Designing a minibinder against a Helicobacter methyltransferase domain

Our target was a Helicobacter protein containing the DNA-binding domain of a methylated-DNA-[protein]-cysteine S-methyltransferase. The site combined helical surfaces with neighbouring loops and was rich in arginine and lysine. Every structure and binding outcome here came from computation, and nothing was measured experimentally.

The target sequence: MRCFSAHFMAAEPFGQILLASDENGLCGLWFANQAHFAMIGNSALHCVELESSLDSSSSKQRAILMQARQYLHCYFAKEPLPCLPPLSLYGSPFALRLYQALSQIPYGQTRSYSQIAQALARTERDACSLTRQVAKAIGKNPLSIFIPCHRVIGKDGSLKGYAGGLARKQALLLLESSVKSP

The starting binder, 73 residues long: MLEVGNMTGEELLREFRRGKRRYERTGDELFRSYFVDDLEDFVDIYKDFSPREKREYREAFRQMKRFLREIRR

The predicted pose of the binder on its target:
């Protein structure tokens, strides 16, 4: 897979964001120093090597990256959101079902891990094992923000975990909700 | 493919064996990568299973662990 990259600078605590696109869509978004940084398709391929320079053979990827940067600009500025860039999702059949379920969580809303697992359940068997599988797979989401795993929290309201760190997860949730202003 | 809470231990083992055969025959590197990733996740979450769940999935766990060791060489 050939991916090209671009950076986006967001305010603290988000910091520098790395974006990656193949010729079909955006395939990665990673915060600096996050878990699983720049991982696509699994550790067996270890990392996609990314270049910030562009050439003529990368025109599709460039257009997608610029669209993604525009989306992020509006997202962090709380401006009207433009159309999503096309996404190029990689994963097992389970991971792809998970990403579809996560994408159904509306902006400004949250779901619990068990609610996501219940949406994926195909039987009345014990959903605890599926919830554990969901939590593990969420942590490997290669497309933070665009696949909104930050919108999944514990039933008790606790954040549990996030590949980008809990400070960023909290900040994303606050950004998507009404900010209290005295 | 491998969906622990949606499958019995027998079903999971059958799916593992089917996936292993495809892994060994395919040139599809993305499939190989995702198959291994699913197995690694299962092996990791297994340690937190209840005693009943561990008994149900023990054979699948044992075979998946053995396979992961073999391919890491």
């Amino acid at each position: 897979m050939r991916c090209f990259s671009a950076h986006f600078m967001a305010a603290e605590p988000f910091g520098q964001i790395l974006l990656a696109s193949d010729e079909n869509g955006l395939c990665g978004l990673w915060f600096a120093n996050q878990a699983h940084f720049a991982m696509i398709g699994n550790s067996a391929l270890h990392c996609v090597e990314l270049e910030s320079s562009l050439d003529s053979s990368s025109s599709k990827q460039r257009a997608i990256l610029m669209q993604a940067r525009q989306y992020l600009h509006c997202y962090f500025a709380k401006e009207p959101l433009p159309c999503l860039p096309p996404l190029s999702l990689y994963g097992s059949p389970f991971a792809l079902r998970l990403y579809q379920a996560l994408s159904q969580i509306p902006y400004g809303q949250t779901r619990s891990y068990s609610q996501i697992a219940q949406a994926l359940a195909r039987t009345e068997r014990d959903a605890c094992s599926l919830t554990r599988q969901v939590a593990k797979a969420i942590g490997k989401n290669p497309l933070s923000i665009f696949i909104p795993c930050h919108r999944v929290i514990g039933k008790d309201g606790s954040l549990k975990g996030y590949a980008g760190g809990l400070a960023r997860k909290q900040a994303l949730l606050l950004l998507e909700s009404s900010v209290k202003s005295p | 493919m491998l969906e622990v809470g949606n499958m019995t231990g027998e079903e999971l083992l059958r799916e593992f064996r089917r996936g292993k055969r495809r892994y060994e025959r395919t040139g599809d590197e993305l499939f190989r990568s995702y198959f291994v990733d699913d197995l690694e996740d299962f092996v990791d979450i297994y340690k937190d299973f209840s005693p009943r769940e561990k008994r149900e999935y023990r054979e699948a766990f044992r075979q998946m662990k053995r396979f992961l060791r073999e391919i890491r060489r």

The binder met the target with its N-terminal loop and its second and third helices. Each mutant was built on the best binder so far, which I'll call the working design, and compared with it.

We began with E3Q and D38E. Binding-wise, this variant was predicted to be impaired. In the binder's loop, E3 had rested against target F94 and formed salt bridges with R97 and R122, while D38 in helix 2 had hydrogen-bonded to target S92. The mutant could not be placed reliably. Losing a charge or lengthening the aspartate could each have been responsible, and we kept neither.

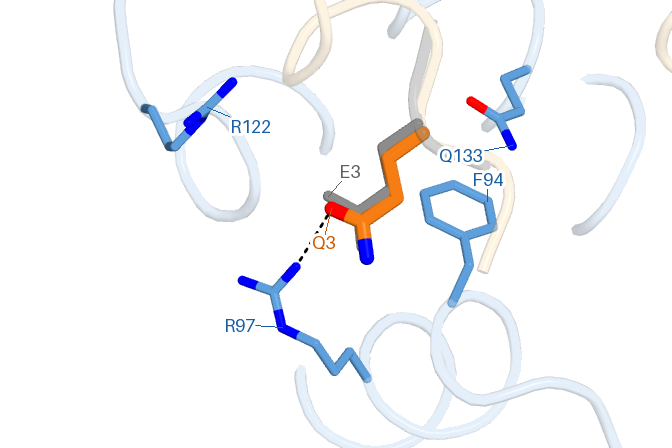
E3Q beside target F94, R97, R122 and Q133, with the old side chain gray, the new one orange and target residues blue. Throughout, dashed lines are the polar contacts of just the one model drawn; a bond that most other predictions lack is treated as absent in the text.

Next came V4K with I45W. Honestly, this mutant looked like a big step backward in predicted binding. Loop residue V4 had touched target S129 and made a backbone hydrogen bond to Q133, and I45 in helix 2 had nestled against target R132, Q133 and K136. No dependable pose emerged. Lysine near a positive surface and tryptophan in a snug spot were both plausible culprits.

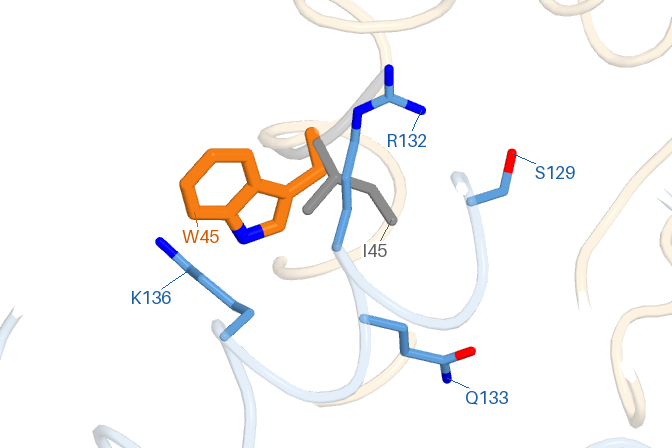
I45W laid onto the earlier design's pose, with target S129, R132, Q133 and K136.

M1I, it seemed, left predicted affinity lower. Both side chains lay against target P93 at the binder's tip. Elsewhere, binder N6 gained a backbone hydrogen bond to R122 and E53 moved away from the like charge of target D126, but the salt bridges from binder E3 to R122 and E56 to R125 disappeared. Perhaps the branched isoleucine shifted the loop. M1 stayed.

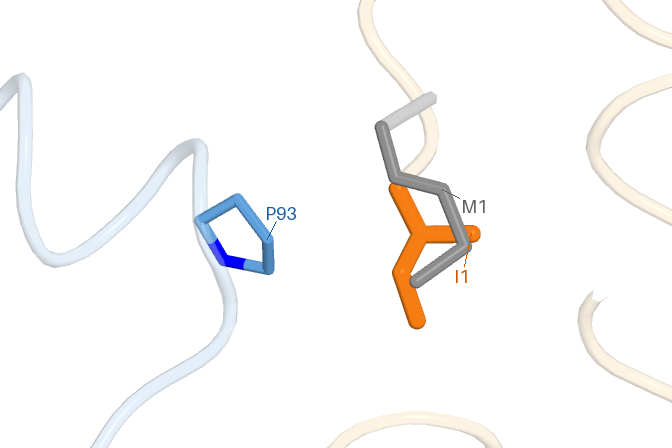
M1I beside target P93.

We then assessed V36L, and its modelled binding was on par with the working design's. Valine and leucine alike only grazed target N42 from helix 2, so the extra carbon apparently had little to do. We kept valine.

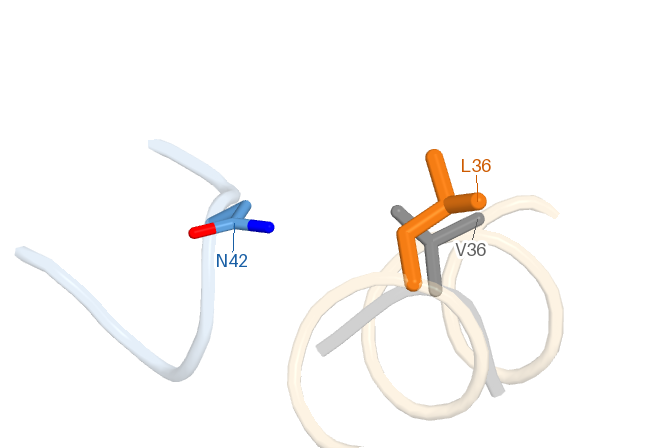
V36L beside target N42.

For I45Q, predicted binding was much lower, and the complex had no trustworthy pose. This time position 45 changed alone. Isoleucine had probably supplied a compact, greasy surface for the carbon stems of target R132, Q133 and K136, which polar glutamine could not match. The earlier tryptophan may have been too bulky for that job.

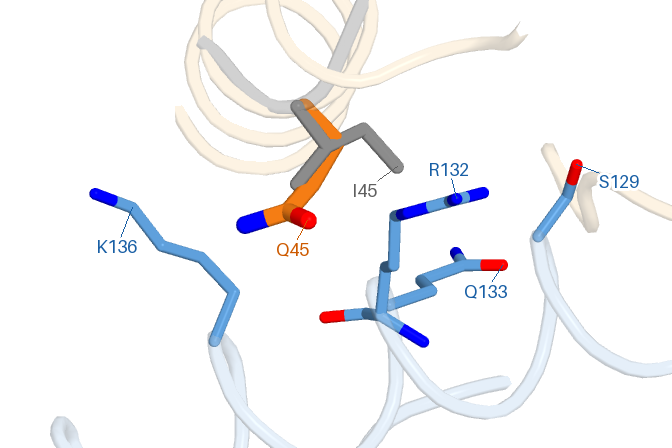
I45Q laid onto the earlier design's pose, with target S129, R132, Q133 and K136.

With L2M and M7F, the complex was expected to form about as readily as before. Position 2 in the binder's loop kept its backbone hydrogen bond to target Q133, a contact that needs no particular side chain. M7's backbone bond to target R125 gave way to F7 merely brushing R122 and R125. Neither mutation was carried forward.

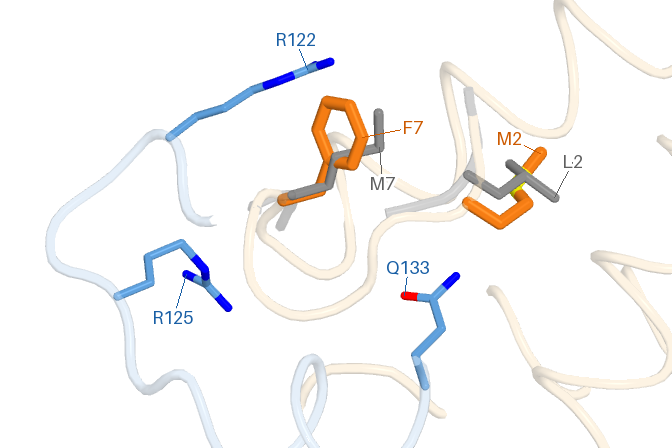
M7F and L2M beside target R122, R125 and Q133.

Then came E53Q and Y57F in helix 3. Binding-wise, the variant was predicted to be improved. E53 had bonded to target S129 and R132, but it sat close to the negative D126. Neutral Q53 gave up those bonds and hydrogen-bonded to D126 instead. F57, lacking tyrosine's hydroxyl, lost a hydrogen bond to target R125 and hardly reached it. Binder T8 now leaned on R125, while F49 left R132. Turning a repulsion into a hydrogen bond was an appealing explanation, but the mutations were never separated. Both entered the working design.

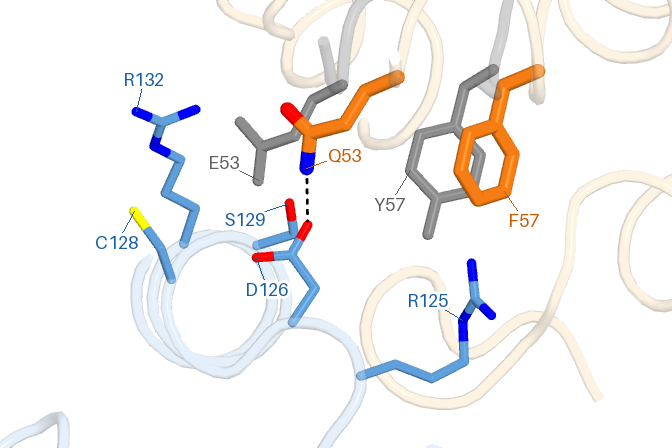
E53Q and Y57F beside target R125, D126, C128, S129 and R132.

The E3K and M7K mutant looked, honestly, like a major setback in the predictions. It had no reliable pose. Binder E3 had paired with target R97 and R122, and M7's backbone had bonded to R125, so both lysines would have faced arginines. Repulsion seemed likely, and it fitted the earlier decline when E3 lost its charge, though neither mutant changed E3 alone.

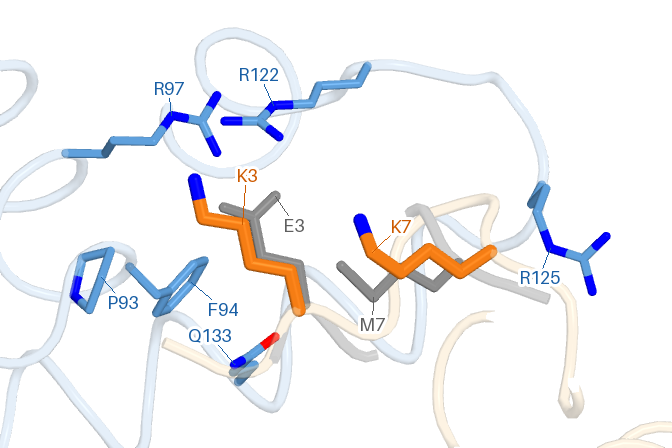
E3K and M7K laid onto the earlier design's pose, with target P93, F94, R97, R122, R125 and Q133.

It appeared that L2D with E56Q left predicted affinity far lower, with no convincing placement on the target. Binder L2 had bonded to Q133 through its backbone, and E56 in helix 3 had formed a salt bridge with R125. Glutamine removed that charge pairing, while aspartate may have unsettled a loop position that had tolerated methionine. We could not apportion the blame.

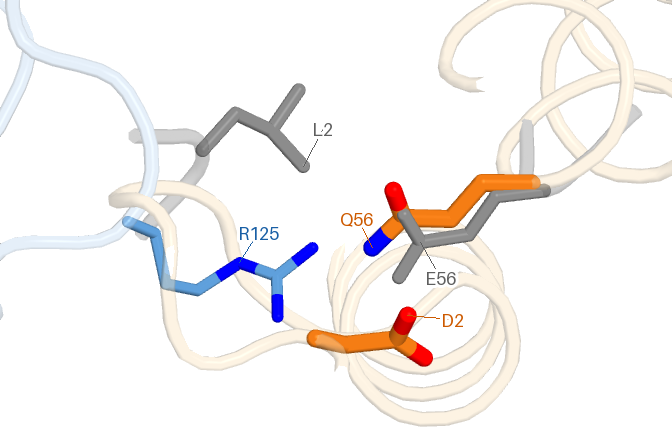
L2D and E56Q laid onto the earlier design's pose, with target R125.

When we assessed G5Y, its modelled binding was much weaker than the working design's. G5 in the binder's loop had made a backbone-to-backbone hydrogen bond with target D126, and the mutant found no dependable pose. Glycine probably allowed a close approach, or a backbone bend, that a side chain would hinder.

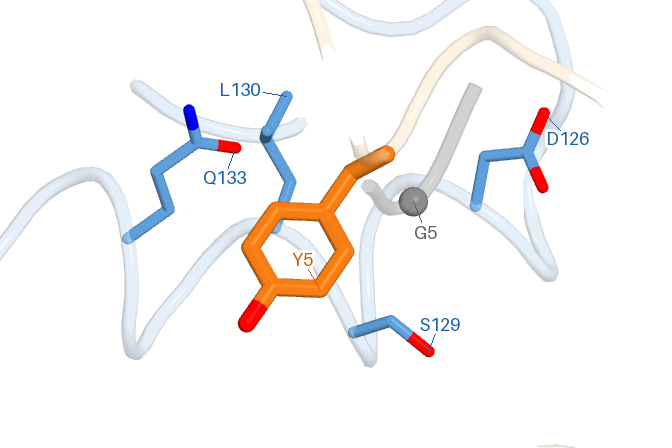
G5Y beside target D126, S129, L130 and Q133.

For M7E with L30A, predicted binding was sharply lower, and the pose was uncertain. Binder M7 had contacted target R125 through its backbone, and L30 in helix 2 had rested on target Y90. Alanine plausibly fell short of that ring. Alternatively, position 7 may have disliked either charge, since it had accepted phenylalanine while the mutants with lysine and glutamate both fared badly.

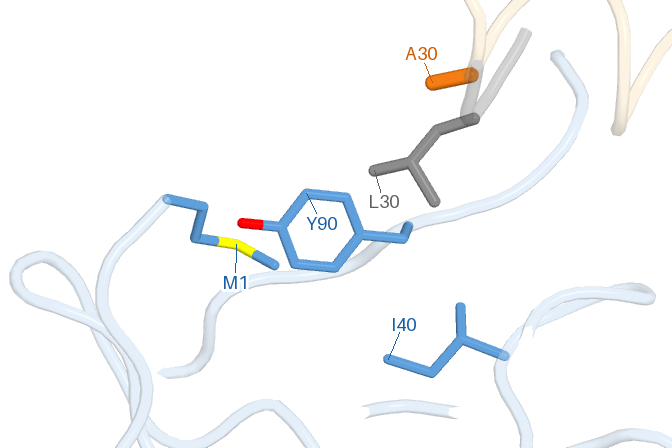
L30A beside target M1, I40 and Y90.

With G5A and E40D, the complex was expected to form far less readily. Again there was no reliable pose. Binder E40 in helix 2 had only skimmed target N42, whereas G5 had held the backbone of D126. Taken with G5Y, this suggested that even a methyl group was too much at position 5, although E40D may have contributed.

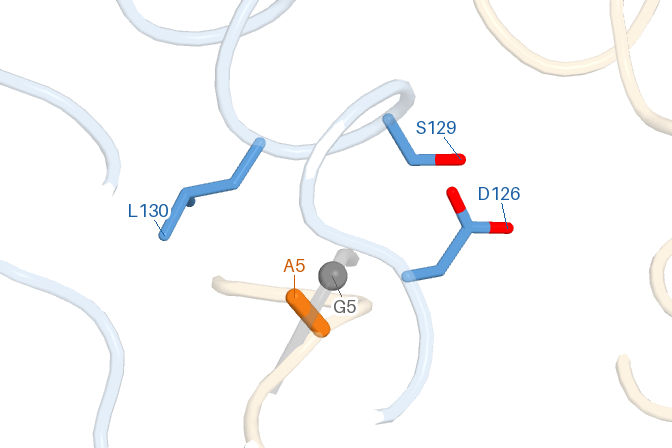
G5A beside target D126, S129 and L130.

Binding-wise, the D37Q variant was predicted to be greatly improved. From helix 2, D37 had formed a salt bridge with target K140. Q37 gave that up but still lay against K140, and it hydrogen-bonded to the backbone of G41 and to N42, which it also nestled against. Binder N6 gained contact with target L130. Glutamine is longer than aspartate and can donate hydrogen bonds, which probably let it engage this target loop while binder D41 still paired with K140. Q37 joined the working design.

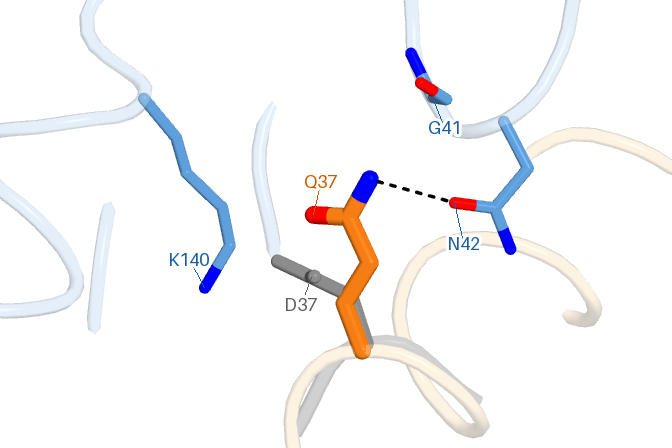
D37Q beside target G41, N42 and K140.

We followed with D28N and Q37D. Honestly, this mutant looked like a long step backward in computed binding. Binder loop position 28 had no lasting target contact as either residue. D37 recovered the K140 salt bridge but lost the bonds to G41 and N42. Contacts from binder N6 to L130, M7 to R125 and S33 to N42 also vanished. The reversal supported our reading of glutamine, and Q37 stayed.

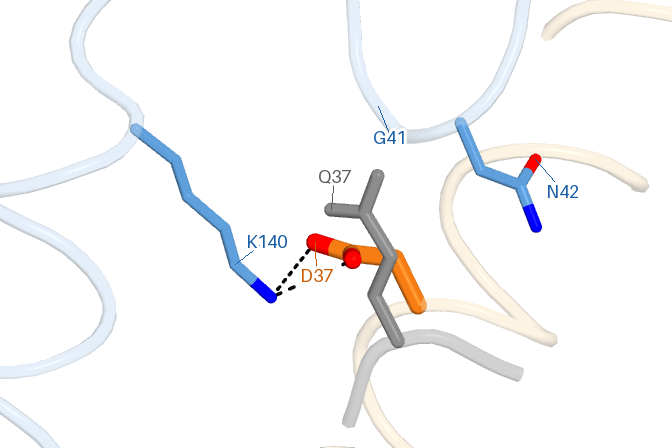
Q37D beside target G41, N42 and K140.

N6K with D44L seemed to leave predicted affinity much lower, and no credible pose remained. In the binder's loop, N6 had hydrogen-bonded to the backbones of target L120 and R122 and touched A121, R122 and L130. D44 in helix 2 had formed a salt bridge with target K136. Lysine probably fitted poorly in the asparagine's niche, and leucine could not pair with a charge. Either might have explained the drop, and we kept neither.

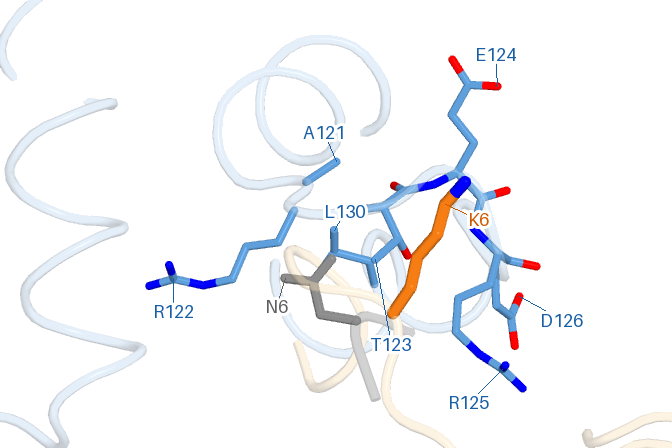
N6K laid onto the earlier design's pose, with target A121, R122, T123, E124, R125, D126 and L130.

The best design overall carried D37Q, E53Q and Y57F. It was predicted to bind far better than the start, with a confidently modelled interface.

Its sequence: MLEVGNMTGEELLREFRRGKRRYERTGDELFRSYFVQDLEDFVDIYKDFSPRQKREFREAFRQMKRFLREIRR

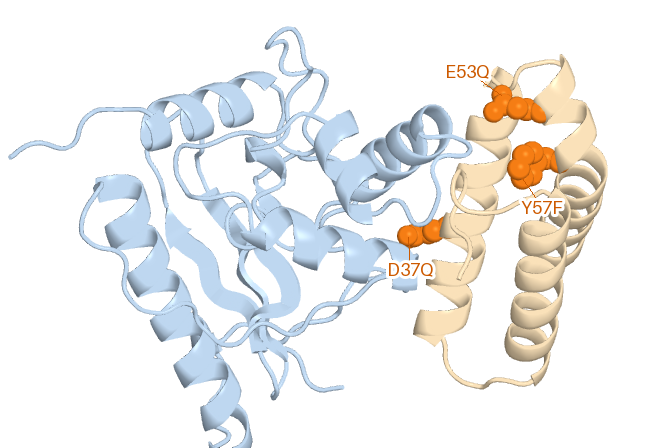
The final complex, with the target pale blue, the binder pale orange and side chains that differ from the start as orange spheres.

So what did this target want? The clearest preferences in the predictions, each from a single mutation, were for a binder with glutamine at 37 reaching target G41 and N42, compact hydrophobic isoleucine at 45 against R132, Q133 and K136, glycine at 5 beside D126, and methionine over isoleucine at 1. More tentatively, from paired mutations, they favored acidic E3, D44 and E56 facing the target's arginines and lysines, N6 bonding to target backbone, L30 on Y90, and neutral Q53 beside D126 together with F57. Binder Y34, D38 and D41 also held the modelled interface, against target Y90, S92 and K140.

The predictions argued against lysines in the binder's N-terminal loop, side chains at 5, and polar or bulky replacements at 45. They also cautioned against assuming that every positive target residue needed another acid, because at position 37 a neutral hydrogen-bonding side chain outdid a salt bridge.